The target is the Fibrobacter phage tail assembly chaperone protein (E, or 41 or 14).

Target sequence: MQYKFKKPFKFGNETIETVELKEEFNTGDMIRITNAEGTGDKMGAMLVAATGWPLPKVAQISIPDSIAISKIVTPFFGFGEAESLET

Starting minibinder: SAREARLAFLQAVGQLFILAVEQDLISELTEDDIEFMYEVYNAFRRIANGPDGPPIPPSTDPDDIRAVAEEWAREIEEAQ

This is the structural model for those sequences.
Amino acid sequence: MQYKFKKPFKFGNETIETVELKEEFNTGDMIRITNAEGTGDKMGAMLVAATGWPLPKVAQISIPDSIAISKIVTPFFGFGEAESLET
Amino acid sequence: SAREARLAFLQAVGQLFILAVEQDLISELTEDDIEFMYEVYNAFRRIANGPDGPPIPPSTDPDDIRAVAEEWAREIEEAQ
């Protein structure tokens, strides 16, 4: 699923305007999020899982865009749109 | 465990909202983003604490949003 950034950013010599978001999280993604120490590192691991990008690139995503990405990918976490939020 | 994974994900999302408040970015959030913040916060509280009380209703008032983010940050620190 393609997401278009509200605030594009430069990474290396490229201007990053879009990202292809993963529509499924695998067990490895979940382990990395769970085992990250502290909420800041869990935030980074979640965005890495959603984008497939390395952490230095994810670190350049604006906070409003990061929130929009998390909202988009939350339903894919587990078994459906609202399932993870209700249990 | 599944509970640990859900809490970790909710904490990750919560950190984004805490940062948005700290950096004075509330005006850049949509009503949908704010409603999502409250859904995640209420899910976090239910799983972390197991409260029987009613969920906190969404509010678009920036003062209410800031208060939630500050309480959320404190709850995360106390859980560690």
């Amino acid at each position: 699923m393609q997401y278009k950034f509200k605030k594009p950013f430069k990474f290396g010599n490229e201007t990053i305007e879009t990202v292809e978001l993963k529509e499924e999280f695998n067990t490895g993604d979940m382990i990395r999020i769970t085992n990250a120490e502290g909420t800041g590192d869990k935030m980074g691991a979640m965005l890495v899982a959603a984008t497939g990008w390395p952490l230095p690139k994810v670190a350049q995503i604006s906070i409003p865009d990061s929130i929009a990405i998390s909202k988009i990918v939350t339903p894919f976490f587990g078994f459906g749109e609202a399932e993870s939020l209700e249990t | 465990s599944a509970r640990e994974a859900r809490l970790a994900f909710l904490q990750a999302v919560g950190q984004l909202f805490i940062l948005a408040v700290e950096q004075d970015l509330i005006s850049e959030l949509t009503e949908d983003d704010i409603e999502f913040m409250y859904e995640v916060y209420n899910a976090f509280r239910r799983i972390a604490n197991g409260p029987d009380g009613p969920p906190i209703p969404p509010s678009t008032d920036p003062d209410d949003i800031r208060a939630v983010a500050e309480e959320w940050a404190r709850e995360i620190e106390e859980a560690q």

All structures and binding outcomes here are computed predictions rather than measurements.

Following A8W/L19Y/Q23T, the target is predicted to be bound far worse than by the starting binder, which remains the parent sequence. In binder helix 1, A8 sits against target I33 and K42, whereas tryptophan trades both for T34, suggesting it doesn't fit the same space. Binder Y19 keeps target M43 and adds I63, but T23 hardly reaches I63, which Q23 contacts in the parent.

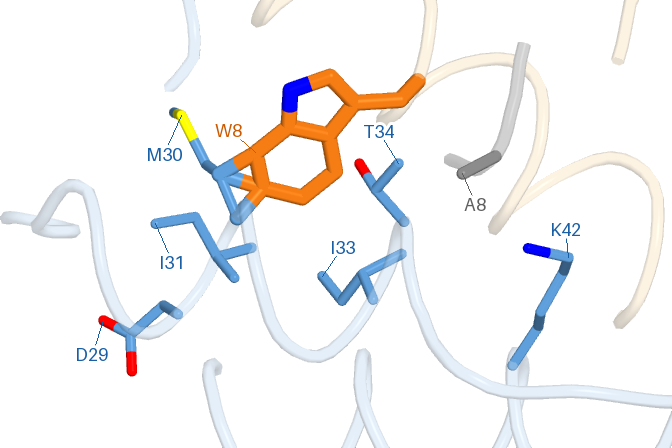
A8W near target I33, T34 and K42, with the old side chain gray, the new one orange and target residues blue. The close-ups each come from a single predicted structure, whose polar contacts are dashed; some don't hold up in repeat predictions, and the text doesn't count them.

It is through E4I/A5Q/A8S that the binder is next modified, and its predicted affinity rises. Binder S8 keeps alanine's contacts with target I33 and K42 and adds a hydrogen bond to K42. Binder Q5 settles against target M30, which alanine only grazes, while position 4 stays peripheral. Either new interaction could contribute. This design becomes the parent sequence.

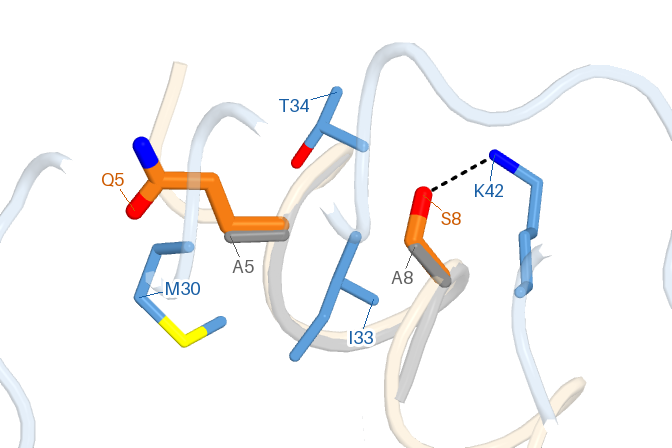
A8S and A5Q beside target M30, I33, T34 and K42.

The F9V/Q15L/R46N variant is predicted to bind less strongly than the parent and is dropped. Binder F9 reaches across target M46, T74, F77 and F79, a largely hydrophobic patch, while the shorter valine keeps only F77. Binder L15 still lies against target T39 and M43 but cannot make glutamine's hydrogen bond to T39. Position 46 of the binder has no lasting contact either way.

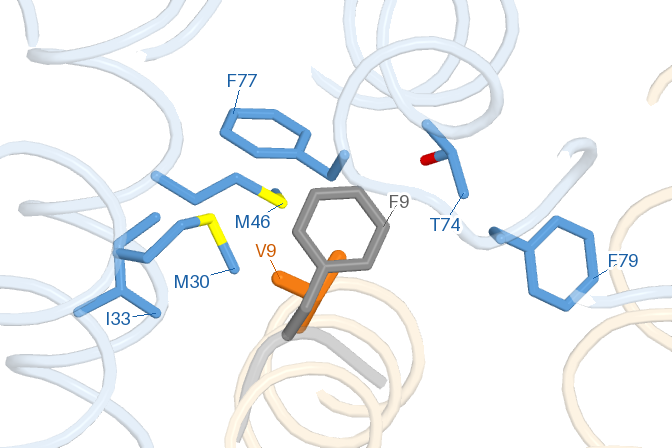
F9V among target M46, T74, F77 and F79.

Within the binder, the F9M/A12E/E28D change greatly decreases predicted affinity and is rejected. Binder A12 nestles against target K42 and M46. Glutamate instead hydrogen bonds to the target backbone at G40, K42 and M43, and the binder shifts, perhaps to accommodate it. Binder M9 gives up target T74 and F77, and binder S8 loses its hydrogen bond. In the loop, D28 preserves the salt bridge to target K7.

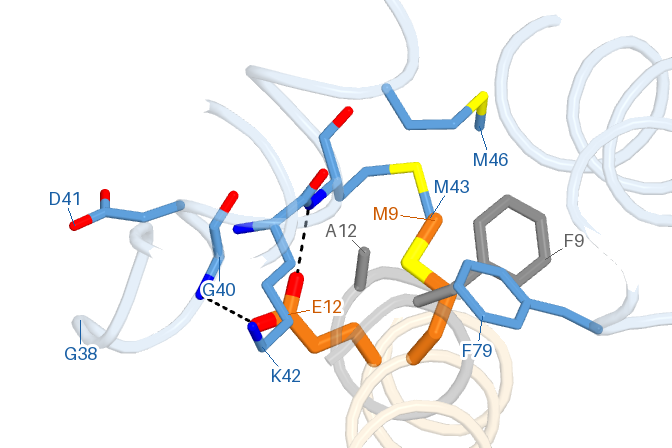
F9M and A12E near target G40, K42, M43 and M46.

As for Q5V/S8N/F36Y, the binder ends up binding far worse in the prediction, so the parent stays. In helix 2, Y36 keeps phenylalanine's contacts with target S70, K71 and T74 and adds hydrogen bonds to S70 and T74. Binder N8 still bonds to target K42 and binder V5 still meets target M30, but binder Q11 and Q15 let go of target T39. New hydrogen bonds may not repay the cost of burying polar groups.

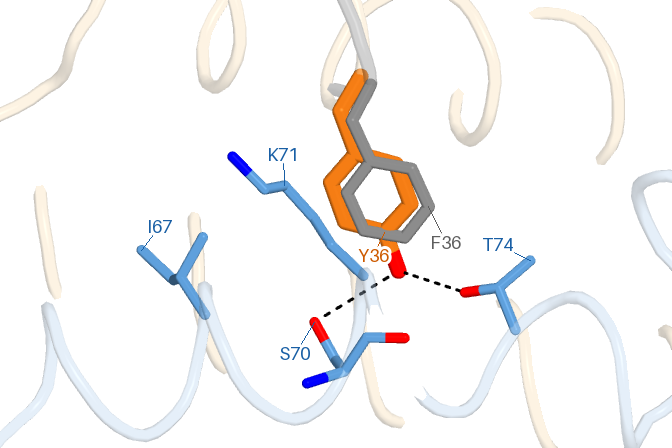
F36Y beside target I67, S70, K71 and T74.

Following S8Q/V13L/Q23L, the target is expected to be bound far worse than by the parent, which is kept. The longer Q8 loses serine's contact with target I33 and its hydrogen bond to K42. Binder L13 gains target M43, but neighboring A12 loses target M46, and L23 stays marginal. The added bulk plausibly disturbs how helix 1 sits.

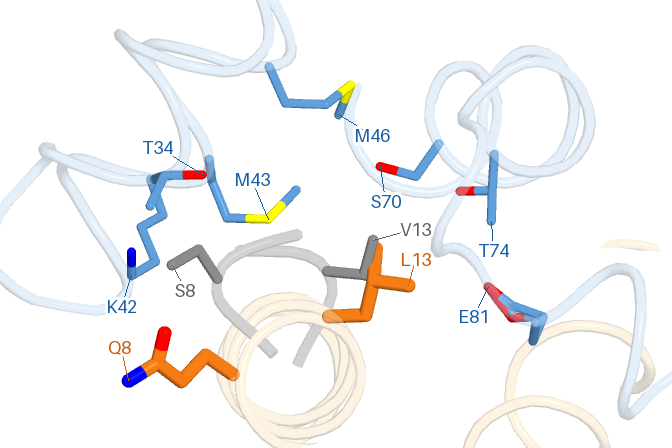
S8Q and V13L near target K42, M43 and M46.

With A20N/D32N/I76V as the modification, the binder's predicted affinity falls, and the design is set aside. Binder N20 reaches target I67 and binder N32 hydrogen bonds to target K71, both closer contacts than before. In helix 3, V76 still touches target T39. Binder D33, however, loses target I67. Placing a polar amide against that isoleucine may be costly, but the contacts don't clearly explain the result.

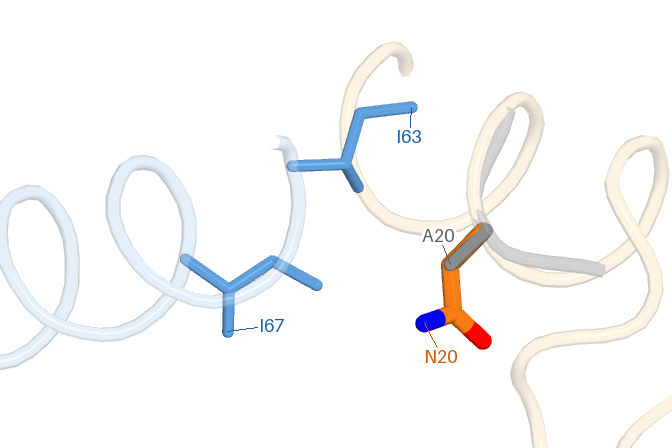
A20N beside target I63 and I67.

The L16R/L19M/Q80R variant is predicted to bind much less strongly and is discarded. Binder L16 sits among target M43, S66 and I67. Arginine keeps these neighbors and adds hydrogen bonds, but it puts a charge in a largely hydrophobic site, which likely costs more than the bonds return. Binder M19 retains leucine's partners, and R80 has no stable contact.

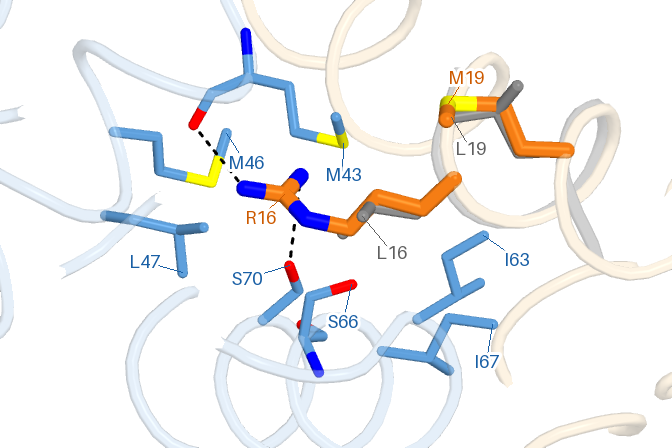
L16R and L19M among target M43, I63, S66 and I67.

Within the binder, the I4L/R6M/D33W change sharply decreases expected affinity and is not kept. The binder can no longer be placed reliably, so the new contacts are unknown. In the parent, R6 rests on target F79, and D33 touches target I67 and forms a salt bridge with target K71. Tryptophan cannot supply that charge pair, which is one possible cause.

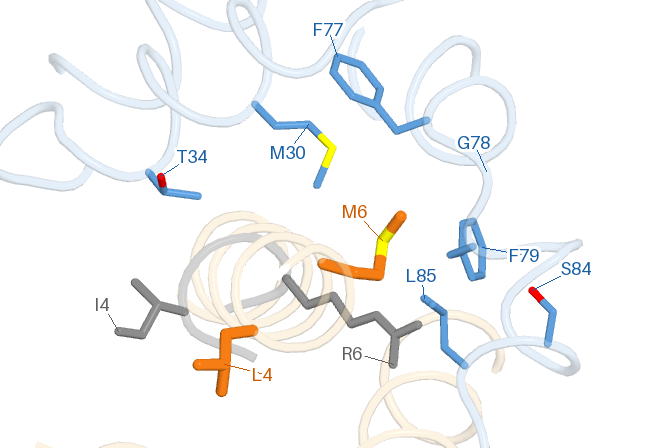
R6M and I4L with target T34, F77 and F79.

As for Q11W/D33V/V40H, modelled binding ends up far worse, and the parent stands. Binder V33 loses aspartate's salt bridge to target K71 and scarcely reaches I67. Binder W11 keeps target T39 and adds K42, while H40 only brushes target T74. Losing D33 again accompanies a large drop, which hints that its charge matters, though neither design isolates it.

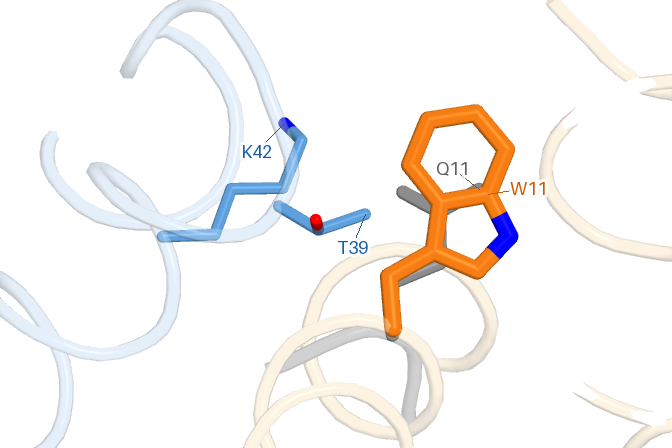
Q11W beside target T39 and K42.

Following S8P/A43S/I76F, the target is predicted to be bound worse, so these substitutions are dropped. Binder P8 touches target I33 and T34 but loses serine's hydrogen bond to K42. Proline also lacks the backbone NH that a helix uses, so it may strain helix 1. Binder F76 keeps the contact with target T39, and binder position 43 stays disengaged.

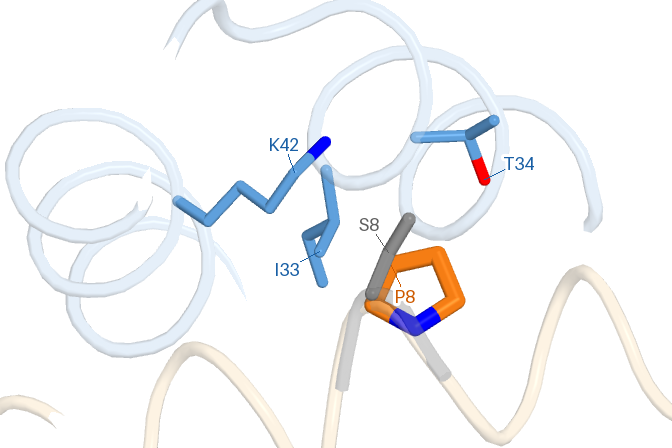
S8P near target I33, T34 and K42.

When the binder is modified through F17V/L25F/F36W, its predicted affinity falls steeply, leaving the parent in place. Shortening F17 removes its contact with target I67, which binder D33 also loses. Binder W36 stays on target S70 and K71 but hydrogen bonds to T74 instead of packing against it. In the loop, F25 adds target P64 to I63, apparently too little to compensate.

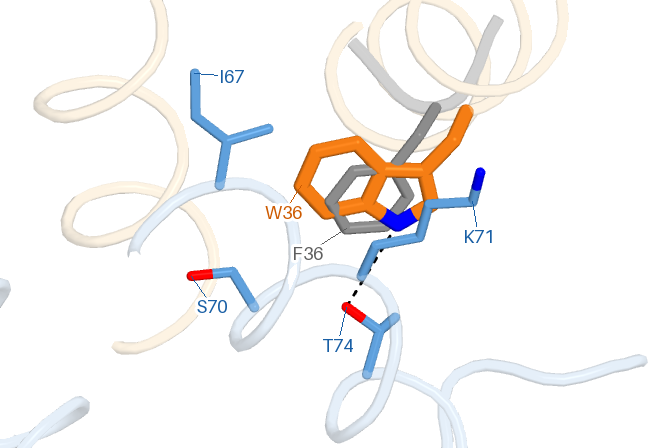
F36W beside target S70, K71 and T74.

The Q15R/D32T/A43F variant is expected to bind about as strongly as the parent and doesn't replace it. Binder R15 stays against target T39 and M43 without glutamine's hydrogen bond. Meanwhile, binder T32 gains a hydrogen bond to target K71, and binder F43 reaches target F79. The gains and losses may cancel, or these positions may simply be tolerant.

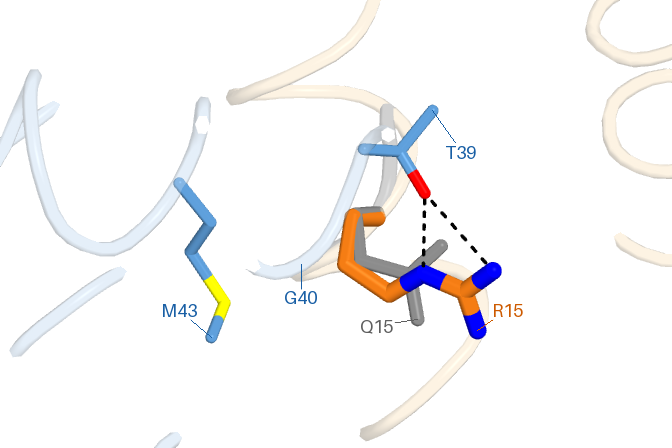
Q15R near target T39, G40 and M43.

Within the binder, the F9Y/Q15G/W72F change increases predicted affinity. Binder Y9 keeps an aromatic ring against target M46, T74 and F77, giving up F79 but adding a hydrogen bond to T74. Binder G15 largely withdraws from target T39 and M43, while binder Q11 now hydrogen bonds to T39 and touches target K42. Position 72 has no lasting contact before or after. Tyrosine is an appealing explanation, but it isn't tested alone. This design becomes the parent sequence.

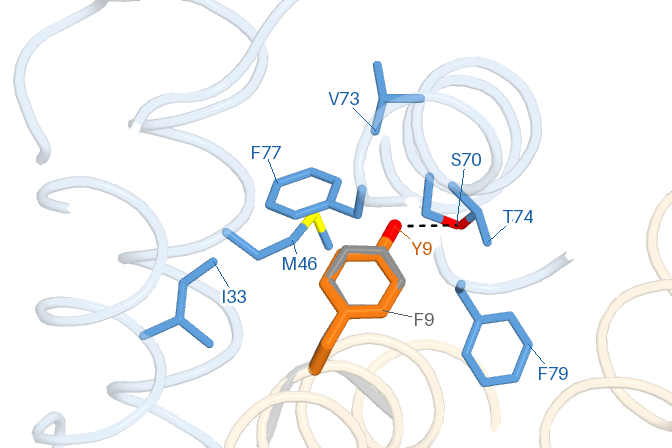
F9Y among target M46, T74, F77 and F79.

As for D32Q/F36Q/M37V, the binder ends up far worse in predicted binding, and the design is rejected. In the new parent, D32 and D33 both form salt bridges with target K71, and here both are lost. Binder Q36 hydrogen bonds to target S70 but lacks the ring's packing against S70 and T74. Position 37 stays out of the interface, so weaker charge pairing and packing are the likelier causes.

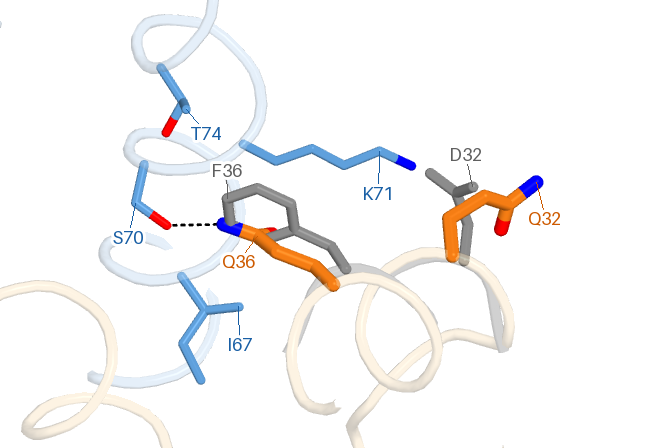
F36Q and D32Q beside target S70, K71 and T74.

Following Q5Y/Y9I/L10V, the target is expected to be bound worse than by the parent, which is retained. Binder I9 keeps target M46 and F77 and adds I33, but loses both the packing and the hydrogen bond at T74. Binder V10 gives up leucine's contact with target F79. Binder Y5 spreads from target M30 onto T34 and F79, seemingly without making up the difference.

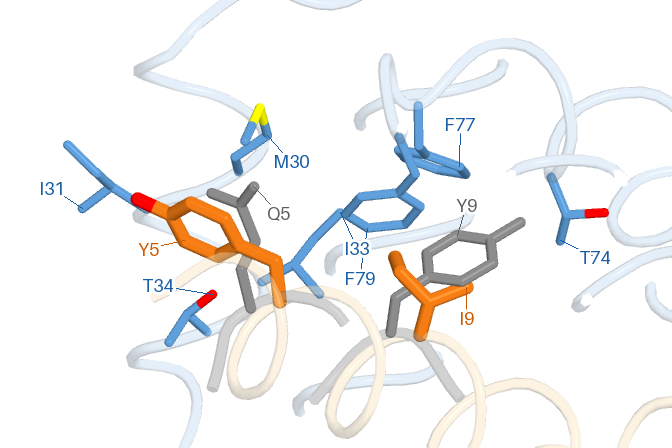
Y9I and Q5Y near target M30, I33, T74 and F77.

It is through R6K/S8A/D32E that the binder is modified here, and its predicted affinity holds about steady, so the parent is unchanged. Binder A8 keeps target I33, T34 and K42 without the hydrogen bond, and binder E32 preserves the salt bridge to target K71. Binder K6 reaches target F79 and L85, where arginine only skims E86. Small size may matter more than the hydroxyl at position 8, although K6 could mask a loss.

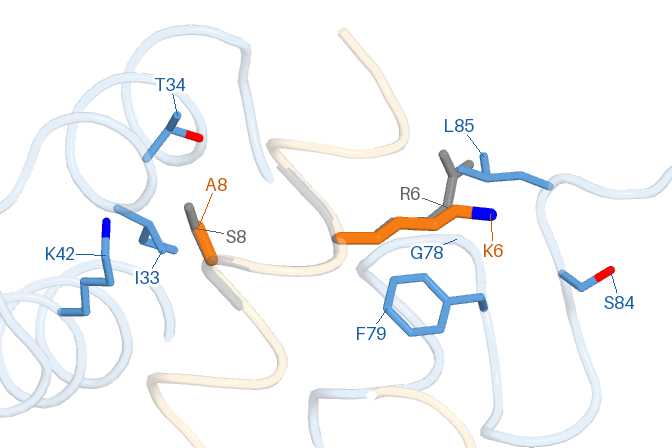
S8A and R6K with target I33, K42, F79 and L85.

The A12R/L16F/F36W variant is predicted to bind much less strongly and is discarded. Binder R12 keeps target K42, a like charge, and loses M46. Binder F16 adds target M46 and L47 to leucine's contacts, and binder W36 hydrogen bonds to target S70. Yet binder Q5 and S8 lose their hold on target M30, I33 and T34, as though the larger residues pry up the start of helix 1.

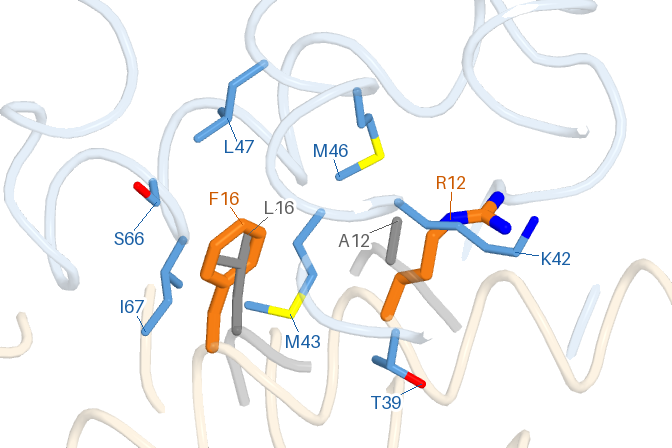
L16F and A12R among target K42, M43, M46 and L47.

Within the binder, the S8N/A12Q/G15V change greatly decreases computed affinity and is not kept. Binder N8 loses all of serine's stable contacts, and Q12 exchanges target M46 for M43. Binder V15 reaches target T39, but binder Q11 loses its packing and hydrogen bond there. Enlarging these small residues on one helical face probably prevents a close approach.

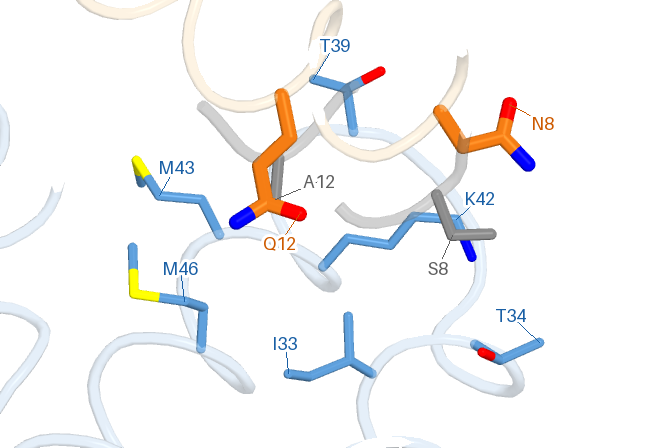
A12Q and S8N near target I33, K42, M43 and M46.

The best design overall combines E4I/A5Q/A8S with F9Y/Q15G/W72F. It has a confidently modelled interface and is predicted to bind far better than the starting binder.

Final sequence: SARIQRLSYLQAVGGLFILAVEQDLISELTEDDIEFMYEVYNAFRRIANGPDGPPIPPSTDPDDIRAVAEEFAREIEEAQ

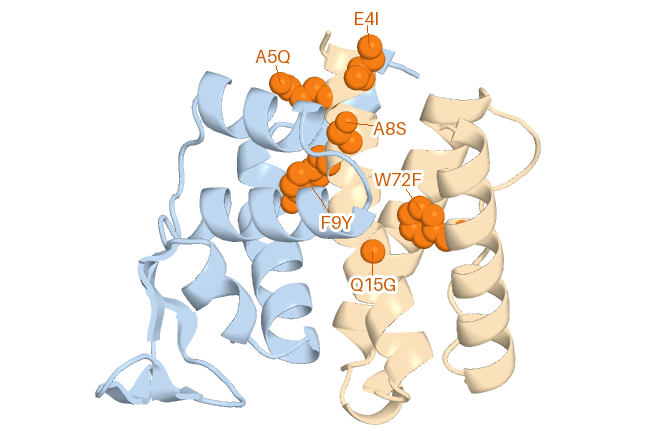
The final complex, with the target pale blue, the binder pale orange and side chains that differ from the start as orange spheres.

Since substitutions always come in groups, the preferences at single positions are inferences. On binder helix 1, the predictions favor small residues facing target K42: serine or alanine at 8 and alanine at 12. They favor an aromatic ring at 9 against target M46, T74 and F77, with tyrosine in the best design, and leucine at 16 against target M43 and I67. Glutamines at 5 and 11 add contacts with target M30 and T39. In the binder's loop, L25 and L29 cover target I63 and I67, and E28 pairs with target K7. Helix 2 does best with phenylalanine at 36 and aspartate at 33 beside target K71, supported by a more replaceable acid at 32.

The predictions argue against bulk at binder positions 8 and 12, proline at 8, losing the ring at 9, arginine or phenylalanine at 16, and replacing D33 or F36. Extra hydrogen bonds appear in several designs predicted to be much weaker, so they seem worth adding only where the close fit survives.